A helical minibinder against a bacterial NamZ domain

The starting design was an 83-residue helical minibinder that lay with its first and third helices against the target, a bacterial peptidoglycan beta-N-acetylmuramidase NamZ C-terminal domain-containing protein.

Target sequence: MPHLSTATVYPGLCLIEGTNLSEGRGTALPFEATGAPWCDADGLARRLNASGLAGVRFRPIRFVPSASKHAGAACAGVQIHVTDRGAFRPVEAGLHVVAAFLADAPDRCAFLPSSWEGRPPHFDLLIGDAAIREGLLAGAEVAELVAGWAESERDFRAERAPFLLY

Starting binder: SLDDEIASKIVLRALAFYLMDKGLSDEQTAEIIKNFDEIAEKEGYNSADMFKQMLYVEKYLAKNGGKITKEELEKVMREAYNN

Folding the sequences together gives this model.
Amino acid sequence: MPHLSTATVYPGLCLIEGTNLSEGRGTALPFEATGAPWCDADGLARRLNASGLAGVRFRPIRFVPSASKHAGAACAGVQIHVTDRGAFRPVEAGLHVVAAFLADAPDRCAFLPSSWEGRPPHFDLLIGDAAIREGLLAGAEVAELVAGWAESERDFRAERAPFLLY
Amino acid sequence: SLDDEIASKIVLRALAFYLMDKGLSDEQTAEIIKNFDEIAEKEGYNSADMFKQMLYVEKYLAKNGGKITKEELEKVMREAYNN
């Protein structure tokens, strides 16, 4: 059975599946550890811990996935630790993680193409909005990308309807 | 809250894509997702609970080769809520 910690972080860390980073499958920490062979674990942890995210801390780690992306390769990255479940914002945290990897290795970190003909990238399908991925690639701040979710949920959901299955 | 709803919807989309990857039709997938969303909306969105329900469905399908009848779907949905 997955730990309660996995359930808490999954809505954000599942977004890593839309990237060329390991989401921790094939390790003891699926969706709680992320990284790739090219990453600077200490630099990433420092950047993320300085980002102002509430209720969470990041620890530098190294791991070798036994399956999925980067199987058999020594990866470096971060482990996510929720310190206050009431303050933690999983989707915002996941976006900060992706943004940090993009900032540290823009020539190596990438979003994966869609597996289905004529569909948007998997990242867009999970989050329900192509503008988030496009903004991350353009260097927009995460706070700017998520602005308005709290103010206009109905309008935000209507704009994302093409990505919802129902 | 809005944060819980957004997080729950992401988990639902992850489940939908798992189901499609396992070969469920668009209609079967939409029915499953609709049922989970309706109950979550009524009881209050909680993304951790949604994740646990998603894993329950994934475990069931992995054991049963990815095929599911309408009756089995109803059973799995009921069992997911009792965890």
């Amino acid at each position: 059975m997955p730990h309660l910690s996995t359930a808490t972080v999954y809505p954000g860390l599942c977004l890593i599946e839309g990237t060329n980073l390991s989401e921790g499958r094939g390790t003891a920490l699926p969706f709680e550890a992320t990284g790739a062979p090219w990453c600077d674990a200490d630099g990433l942890a420092r950047r993320l811990n300085a980002s102002g995210l509430a209720g969470v801390r990041f620890r530098p780690i190294r791991f070798v996935p036994s399956a999925s992306k980067h199987a058999g390769a020594a990866c470096a990255g971060v482990q996510i630790h929720v310190t206050d479940r009431g303050a933690f914002r999983p989707v915002e945290a996941g976006l900060h993680v992706v943004a940090a990897f993009l900032a540290d290795a823009p020539d190596r970190c990438a979003f994966l193409p869609s597996s289905w003909e004529g569909r948007p990238p998997h990242f867009d399908l999970l989050i329900g909005d192509a503008a988030i991925r496009e903004g991350l690639l353009a260097g927009a701040e995460v706070a700017e990308l998520v602005a308005g979710w709290a103010e206009s949920e109905r309008d935000f959901r209507a704009e994302r309807a093409p990505f919802l299955l129902y | 809250s809005l944060d819980d709803e957004i997080a729950s919807k992401i988990v639902l989309r992850a489940l939908a894509f798992y189901l499609m990857d396992k070969g469920l039709s668009d209609e079967q997938t939409a029915e499953i997702i609709k049922n989970f969303d309706e109950i979550a909306e009524k009881e209050g969105y909680n993304s951790a609970d949604m994740f646990k329900q998603m894993l329950y469905v994934e475990k069931y399908l992995a054991k049963n080769g990815g095929k599911i009848t309408k009756e089995e779907l109803e059973k799995v949905m009921r069992e997911a809520y009792n965890n």

Along helix 1, the binder's Ile6, Ile10 and Phe17 covered a largely hydrophobic stretch of the target running from Val91 and Trp149 past Leu126 to Trp116. From helix 3, Phe51 rested on the target's N-terminal segment. Nothing was tested at the bench; all structures and binding effects came from computation. Each candidate was compared with its parent, the best design up to that point, and mutations always refer to the binder.

The first candidate was p.Arg13Gln/p.Lys34Asp. Arg13 had leaned on the target's Leu126 and hydrogen-bonded to its backbone, while Lys34 had no stable partner. Predicted affinity decreased sharply. Gln13 bonded to the target's Leu125 backbone instead, Asp34 stayed unengaged, and the binder shifted. A shorter, neutral side chain may have been a weaker anchor.

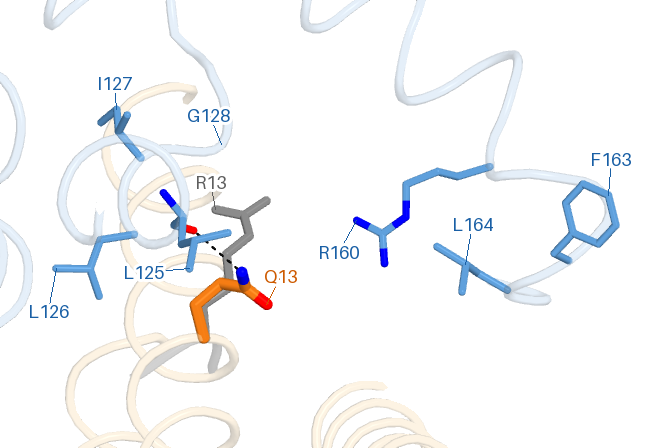
Position 13 in p.Arg13Gln, with the old side chain gray, the new one orange and target residues, including Leu125 and Leu126, blue. In every panel, a dashed line is a polar contact in that particular model; the text counts only contacts that most of the models share.

In p.Ala7Val/p.Arg13Glu, the same arginine changed along with Ala7, which had sat against the target's Pro11. This was a far poorer predicted binder, with no reliable pose. Valine may have crowded the proline, and glutamate cannot donate hydrogen bonds to backbone carbonyls.

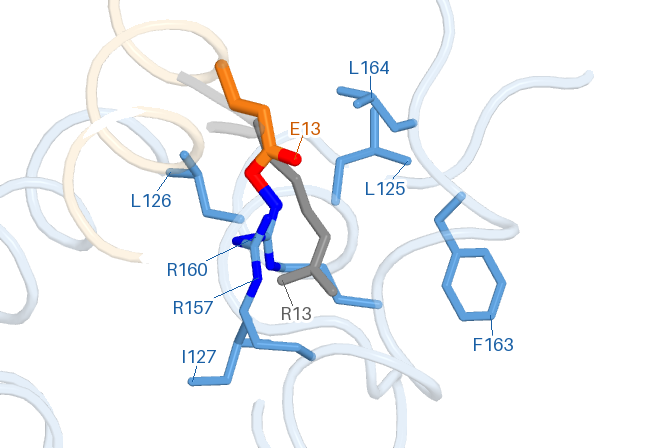
The p.Arg13Glu site, with target Leu125, Leu126 and Arg157.

Next came p.Lys9Glu/p.Val11Phe. Lys9 had been near the target's like-charged Arg157, and Val11 had touched its Tyr10 and Pro11. The candidate was predicted to bind more weakly. Glu9 paired with the target's Arg160, but Phe11 kept only Tyr10, and the binder's Glu5 lost its salt bridge to Arg157. The new ion pair apparently did not offset the losses.

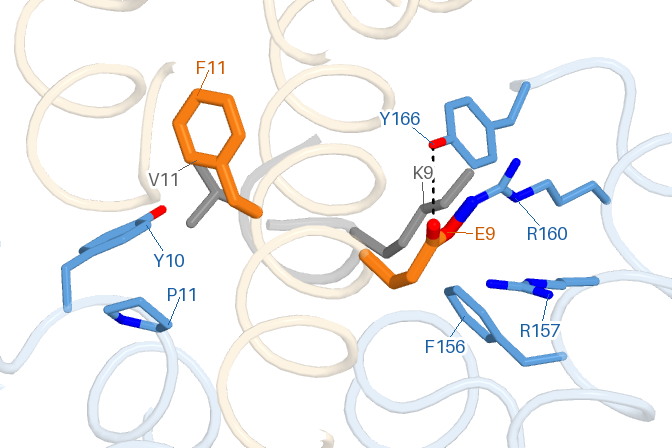
Mutations p.Lys9Glu/p.Val11Phe, with target Tyr10, Pro11, Arg157 and Arg160.

The pair p.Ile6Met/p.Ile10Gly replaced Ile6, which had lain on the target's Val91 and Trp149, and Ile10, which had met its Leu15, Val91 and Ile127. It was expected to reduce affinity greatly, and no dependable complex emerged. Glycine probably left a cavity and loosened the helix, though methionine's share was unknown.

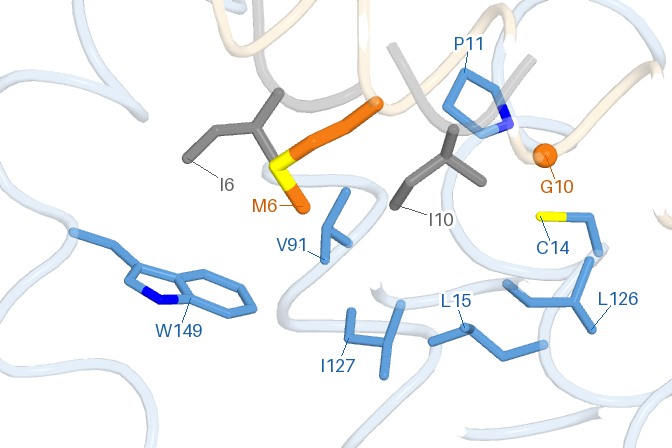
Mutations p.Ile6Met/p.Ile10Gly, with target Leu15, Val91, Ile127 and Trp149.

Candidate p.Ile10Leu/p.Phe51Trp changed Ile10 together with Phe51, which had covered the target's Pro2, Thr6, Ala7 and Tyr10. It was predicted to bind much worse. Trp51 kept those partners, and Leu10 traded Val91 for Cys14 and Leu126, but the binder's Val11 and Ala14 came off the target's Tyr10. Even conservative changes of shape seemed able to unseat neighbors.

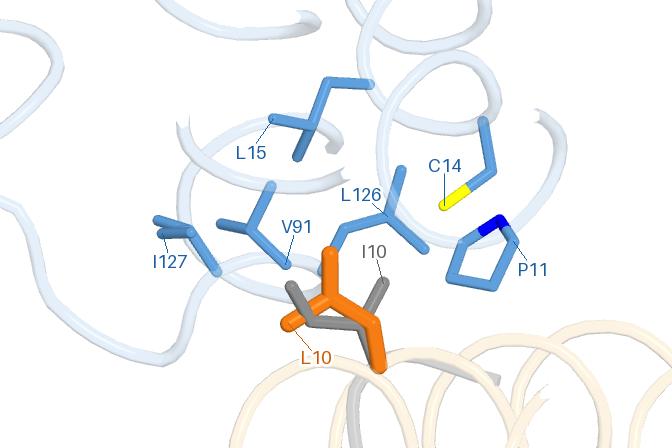
The p.Ile10Leu site, with target Cys14, Leu15, Val91 and Leu126.

In p.Ile6Arg/p.Leu12Lys, one mutation fell on the isoleucine facing the target's Val91 and Trp149, the other on a leucine with no lasting contact. Predicted affinity increased, and this became the parent. Arg6 kept both partners, presumably through its aliphatic stem, and Lys12 hydrogen-bonded to the target's Tyr166 backbone. The binder's Asp3 also gained backbone bonds to Val91 and Glu92, though these had appeared in weaker candidates too.

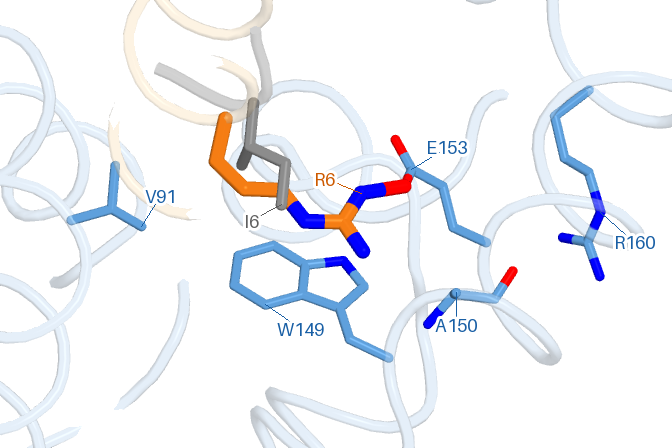
The p.Ile6Arg site, with target Val91, Trp149 and Glu153.

On this parent, p.Lys34Ile/p.Ala48Gly altered Lys34, now resting on the target's Tyr166, and Ala48, which met the target's Ala7. The result was a poorer predicted binder. Ile34 made no persistent contact, Gly48 only grazed its partner, and the binder's Arg13 lost bonds it had acquired to Glu153 and Leu164. Both replacements may have been too short.

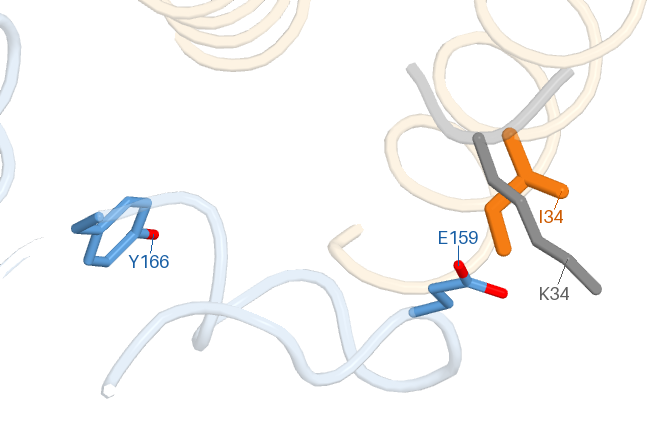
The p.Lys34Ile site, with target Glu159 and Tyr166.

With p.Arg6Trp/p.Asp21Tyr, aromatics replaced Arg6, on the target's Val91 and Trp149, and Asp21, which had just brushed its Trp116. The candidate was predicted to bind far more weakly. Tyr21 found no regular partner, whereas Trp6 reached further, to the target's Leu95, Ile127, Ile132 and Val146. The binder's Arg13 lost its bond to Leu164, but the contacts did not readily explain so large a drop.

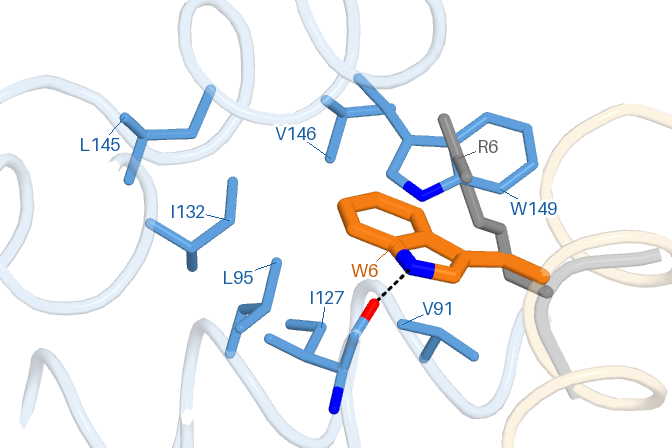
The p.Arg6Trp site, with target Val91, Leu95, Ile127 and Trp149.

Then came p.Arg13Leu/p.Asp37Phe. In the parent, Arg13 bonded to the target's backbone at Leu126, Ile127 and Leu164 and formed a salt bridge with Glu153, while Asp37 lay against Tyr166. Predicted affinity fell steeply, and the binder could not be placed with confidence. Leucine can make none of arginine's polar bonds, a likely cause.

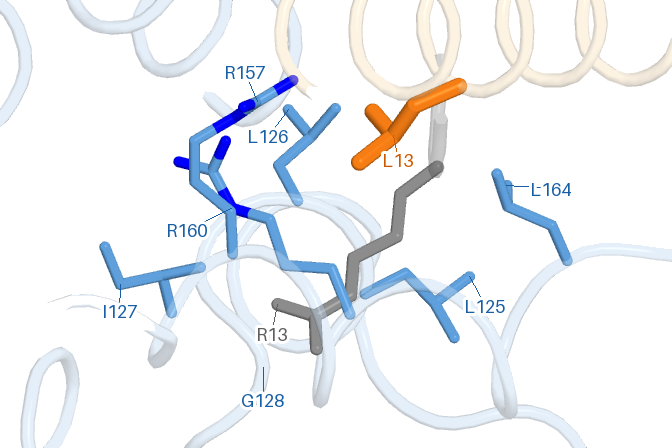
The p.Arg13Leu site, with target Leu126, Ile127 and Leu164.

Candidate p.Ile10Arg/p.Phe51Leu changed Ile10, now on the target's Pro11 and Val91, and Phe51, on its Thr6, Ala7 and Tyr10. It was a much poorer predicted binder, again without a trustworthy pose. Burying a charge among nonpolar residues was probably costly, and leucine offered less surface than the ring.

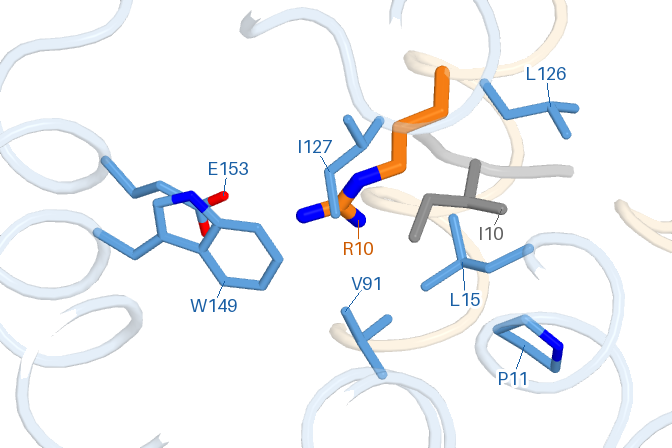
The p.Ile10Arg site, with target Pro11, Leu15 and Val91.

In p.Ala7Gln/p.Ala14Val, the residues replaced were alanines facing the target's Pro11 and Tyr10, respectively. The pair was expected to reduce affinity markedly. Val14 still touched Tyr10, but Gln7 moved to the target's Val91, and the binder shifted, pulling its Asp3 off Arg89 and Val91. The helix probably sat too close here for larger side chains.

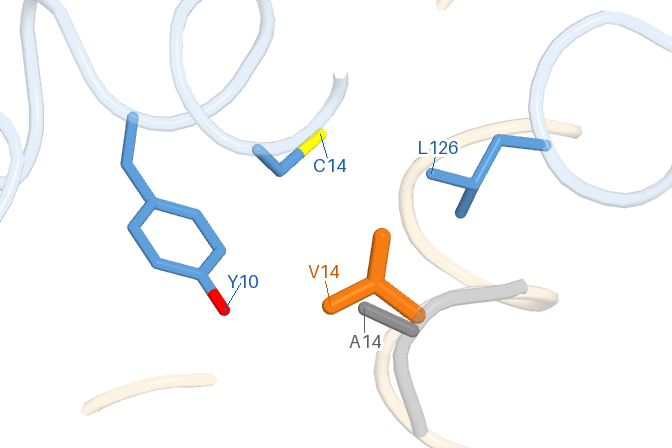
The p.Ala14Val site, with target Tyr10, Cys14 and Leu126.

The mutations p.Phe17Tyr/p.Ala48Pro involved Phe17, nestled among the target's Trp116, His122, Leu125, Leu126 and Phe163, and Ala48, on its Ala7. This candidate was predicted to bind more tightly and became the parent. Tyr17 kept Trp116, His122 and Leu125 and added a hydrogen bond to the target's Ser115, while Pro48 stayed on Ala7. The hydroxyl may have secured the ring, and proline may have steadied helix 3; their contributions could not be separated.

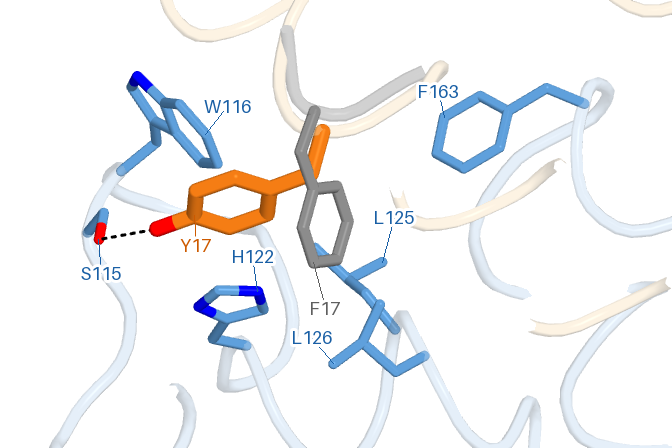
The p.Phe17Tyr site, with target Ser115, Trp116, His122 and Leu125.

From there, p.Ala7Glu/p.Tyr17Arg replaced that tyrosine and the alanine on the target's Pro11. It was predicted to bind far worse. Glu7 extended to the target's Pro90, while Arg17 bonded to His122 but lost Ser115, Trp116 and Leu125. The binder moved and its Asp3 lost contacts, suggesting crowding at position 7, a missing ring at 17, or both.

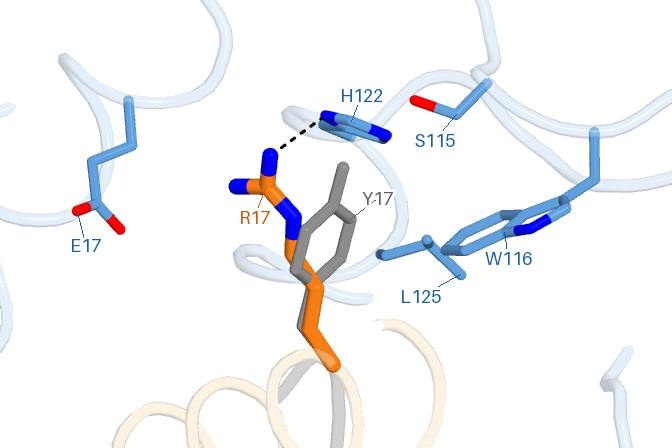
The p.Tyr17Arg site, with target Ser115, Trp116 and His122.

In p.Ala7Glu/p.Lys9His, the same alanine mutation accompanied one at Lys9, still near the target's Arg157. Predicted affinity decreased greatly. His9 bonded to the target's Leu125 backbone and touched Gly128, Phe156 and Arg160, but Glu7 again reached Pro90 and the binder was again displaced. That repetition pointed toward the shared glutamate.

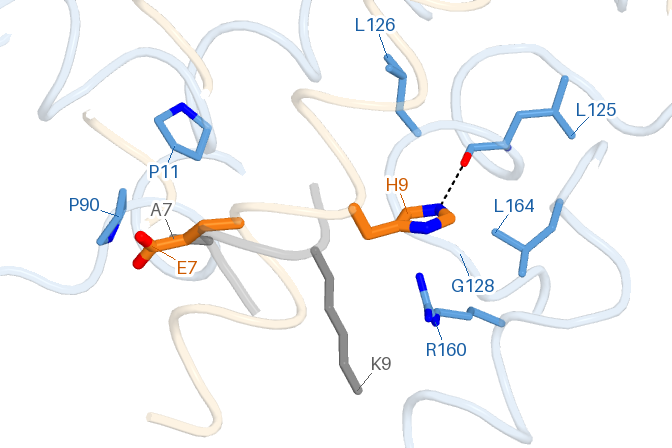
Mutations p.Ala7Glu/p.Lys9His, with target Pro11, Pro90, Leu125 and Arg160.

Candidate p.Tyr17Phe/p.Ile33Leu removed the hydroxyl that met the target's Ser115 and changed Ile33, which lay on its Phe163 and Tyr166. It was predicted to bind more weakly. Phe17 regained Leu126 but lost the hydrogen bond, and Leu33 kept only Tyr166. This was consistent with a useful hydroxyl, although the lost Phe163 contact could also have mattered.

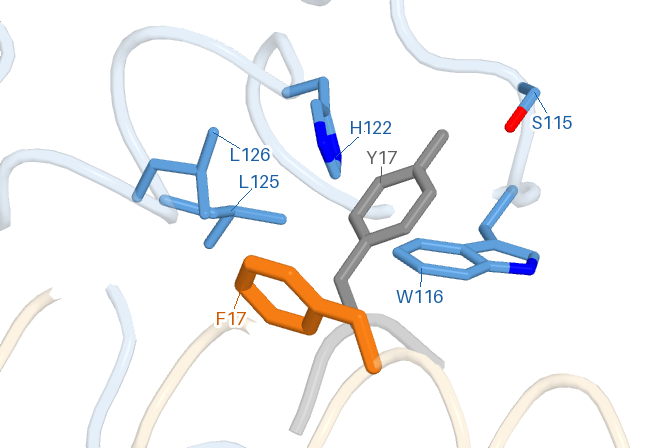
The p.Tyr17Phe site, with target Ser115, Trp116 and Leu126.

The pair p.Ala14Glu/p.Lys34Val changed Ala14, against the target's Tyr10, and Lys34, against its Tyr166. This was a far poorer predicted binder. Val34 kept its contact and Glu14 hydrogen-bonded to Tyr10, but the new carboxylate also pressed against the target's Cys14 and Leu126, close to its Glu17. Burial and repulsion probably outweighed the bond.

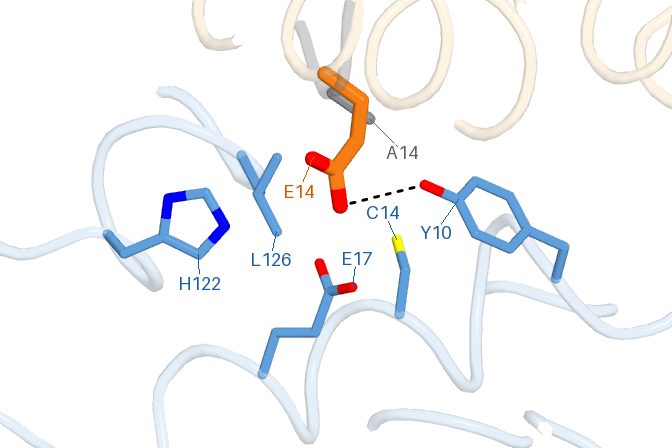
The p.Ala14Glu site, with target Tyr10, Cys14, Glu17 and Leu126.

The best design overall carried p.Ile6Arg/p.Leu12Lys/p.Phe17Tyr/p.Ala48Pro. It was predicted to bind far better than the start, with a confidently modelled interface, although Lys12 no longer showed a steady contact.

Final binder: SLDDERASKIVKRALAYYLMDKGLSDEQTAEIIKNFDEIAEKEGYNSPDMFKQMLYVEKYLAKNGGKITKEELEKVMREAYNN

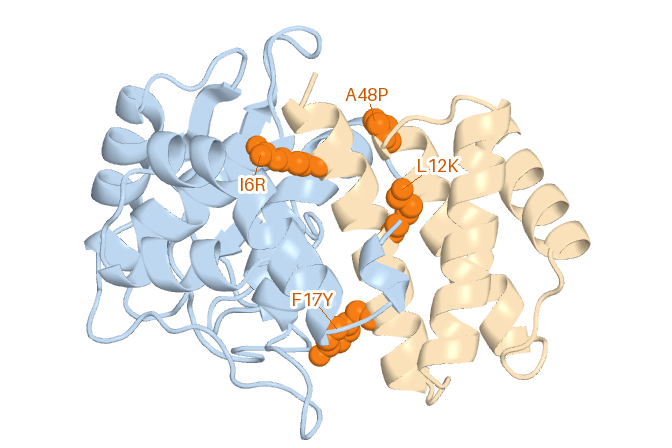
The final complex, with the target pale blue, the binder pale orange and side chains that differ from the start as orange spheres.

Since mutations came in pairs, lessons about single positions remained inferences. The predictions favored a close-fitting helix 1, with alanine at binder positions 7 and 14 and isoleucine at 10, facing the target's Pro11, Tyr10 and Val91. They favored arginine at 13 for the target's exposed backbone and Glu153, arginine at 6 across Val91 and Trp149, and tyrosine at 17 to meet Trp116 and Ser115. At the flanks, the preferred binder held Ile33 and Lys34 against the target's C-terminus, and Pro48 and Phe51 against its N-terminal segment. The changes to avoid were enlarging either alanine, replacing Arg13, putting glycine or charge at position 10, and adding bulk merely to touch more of the target.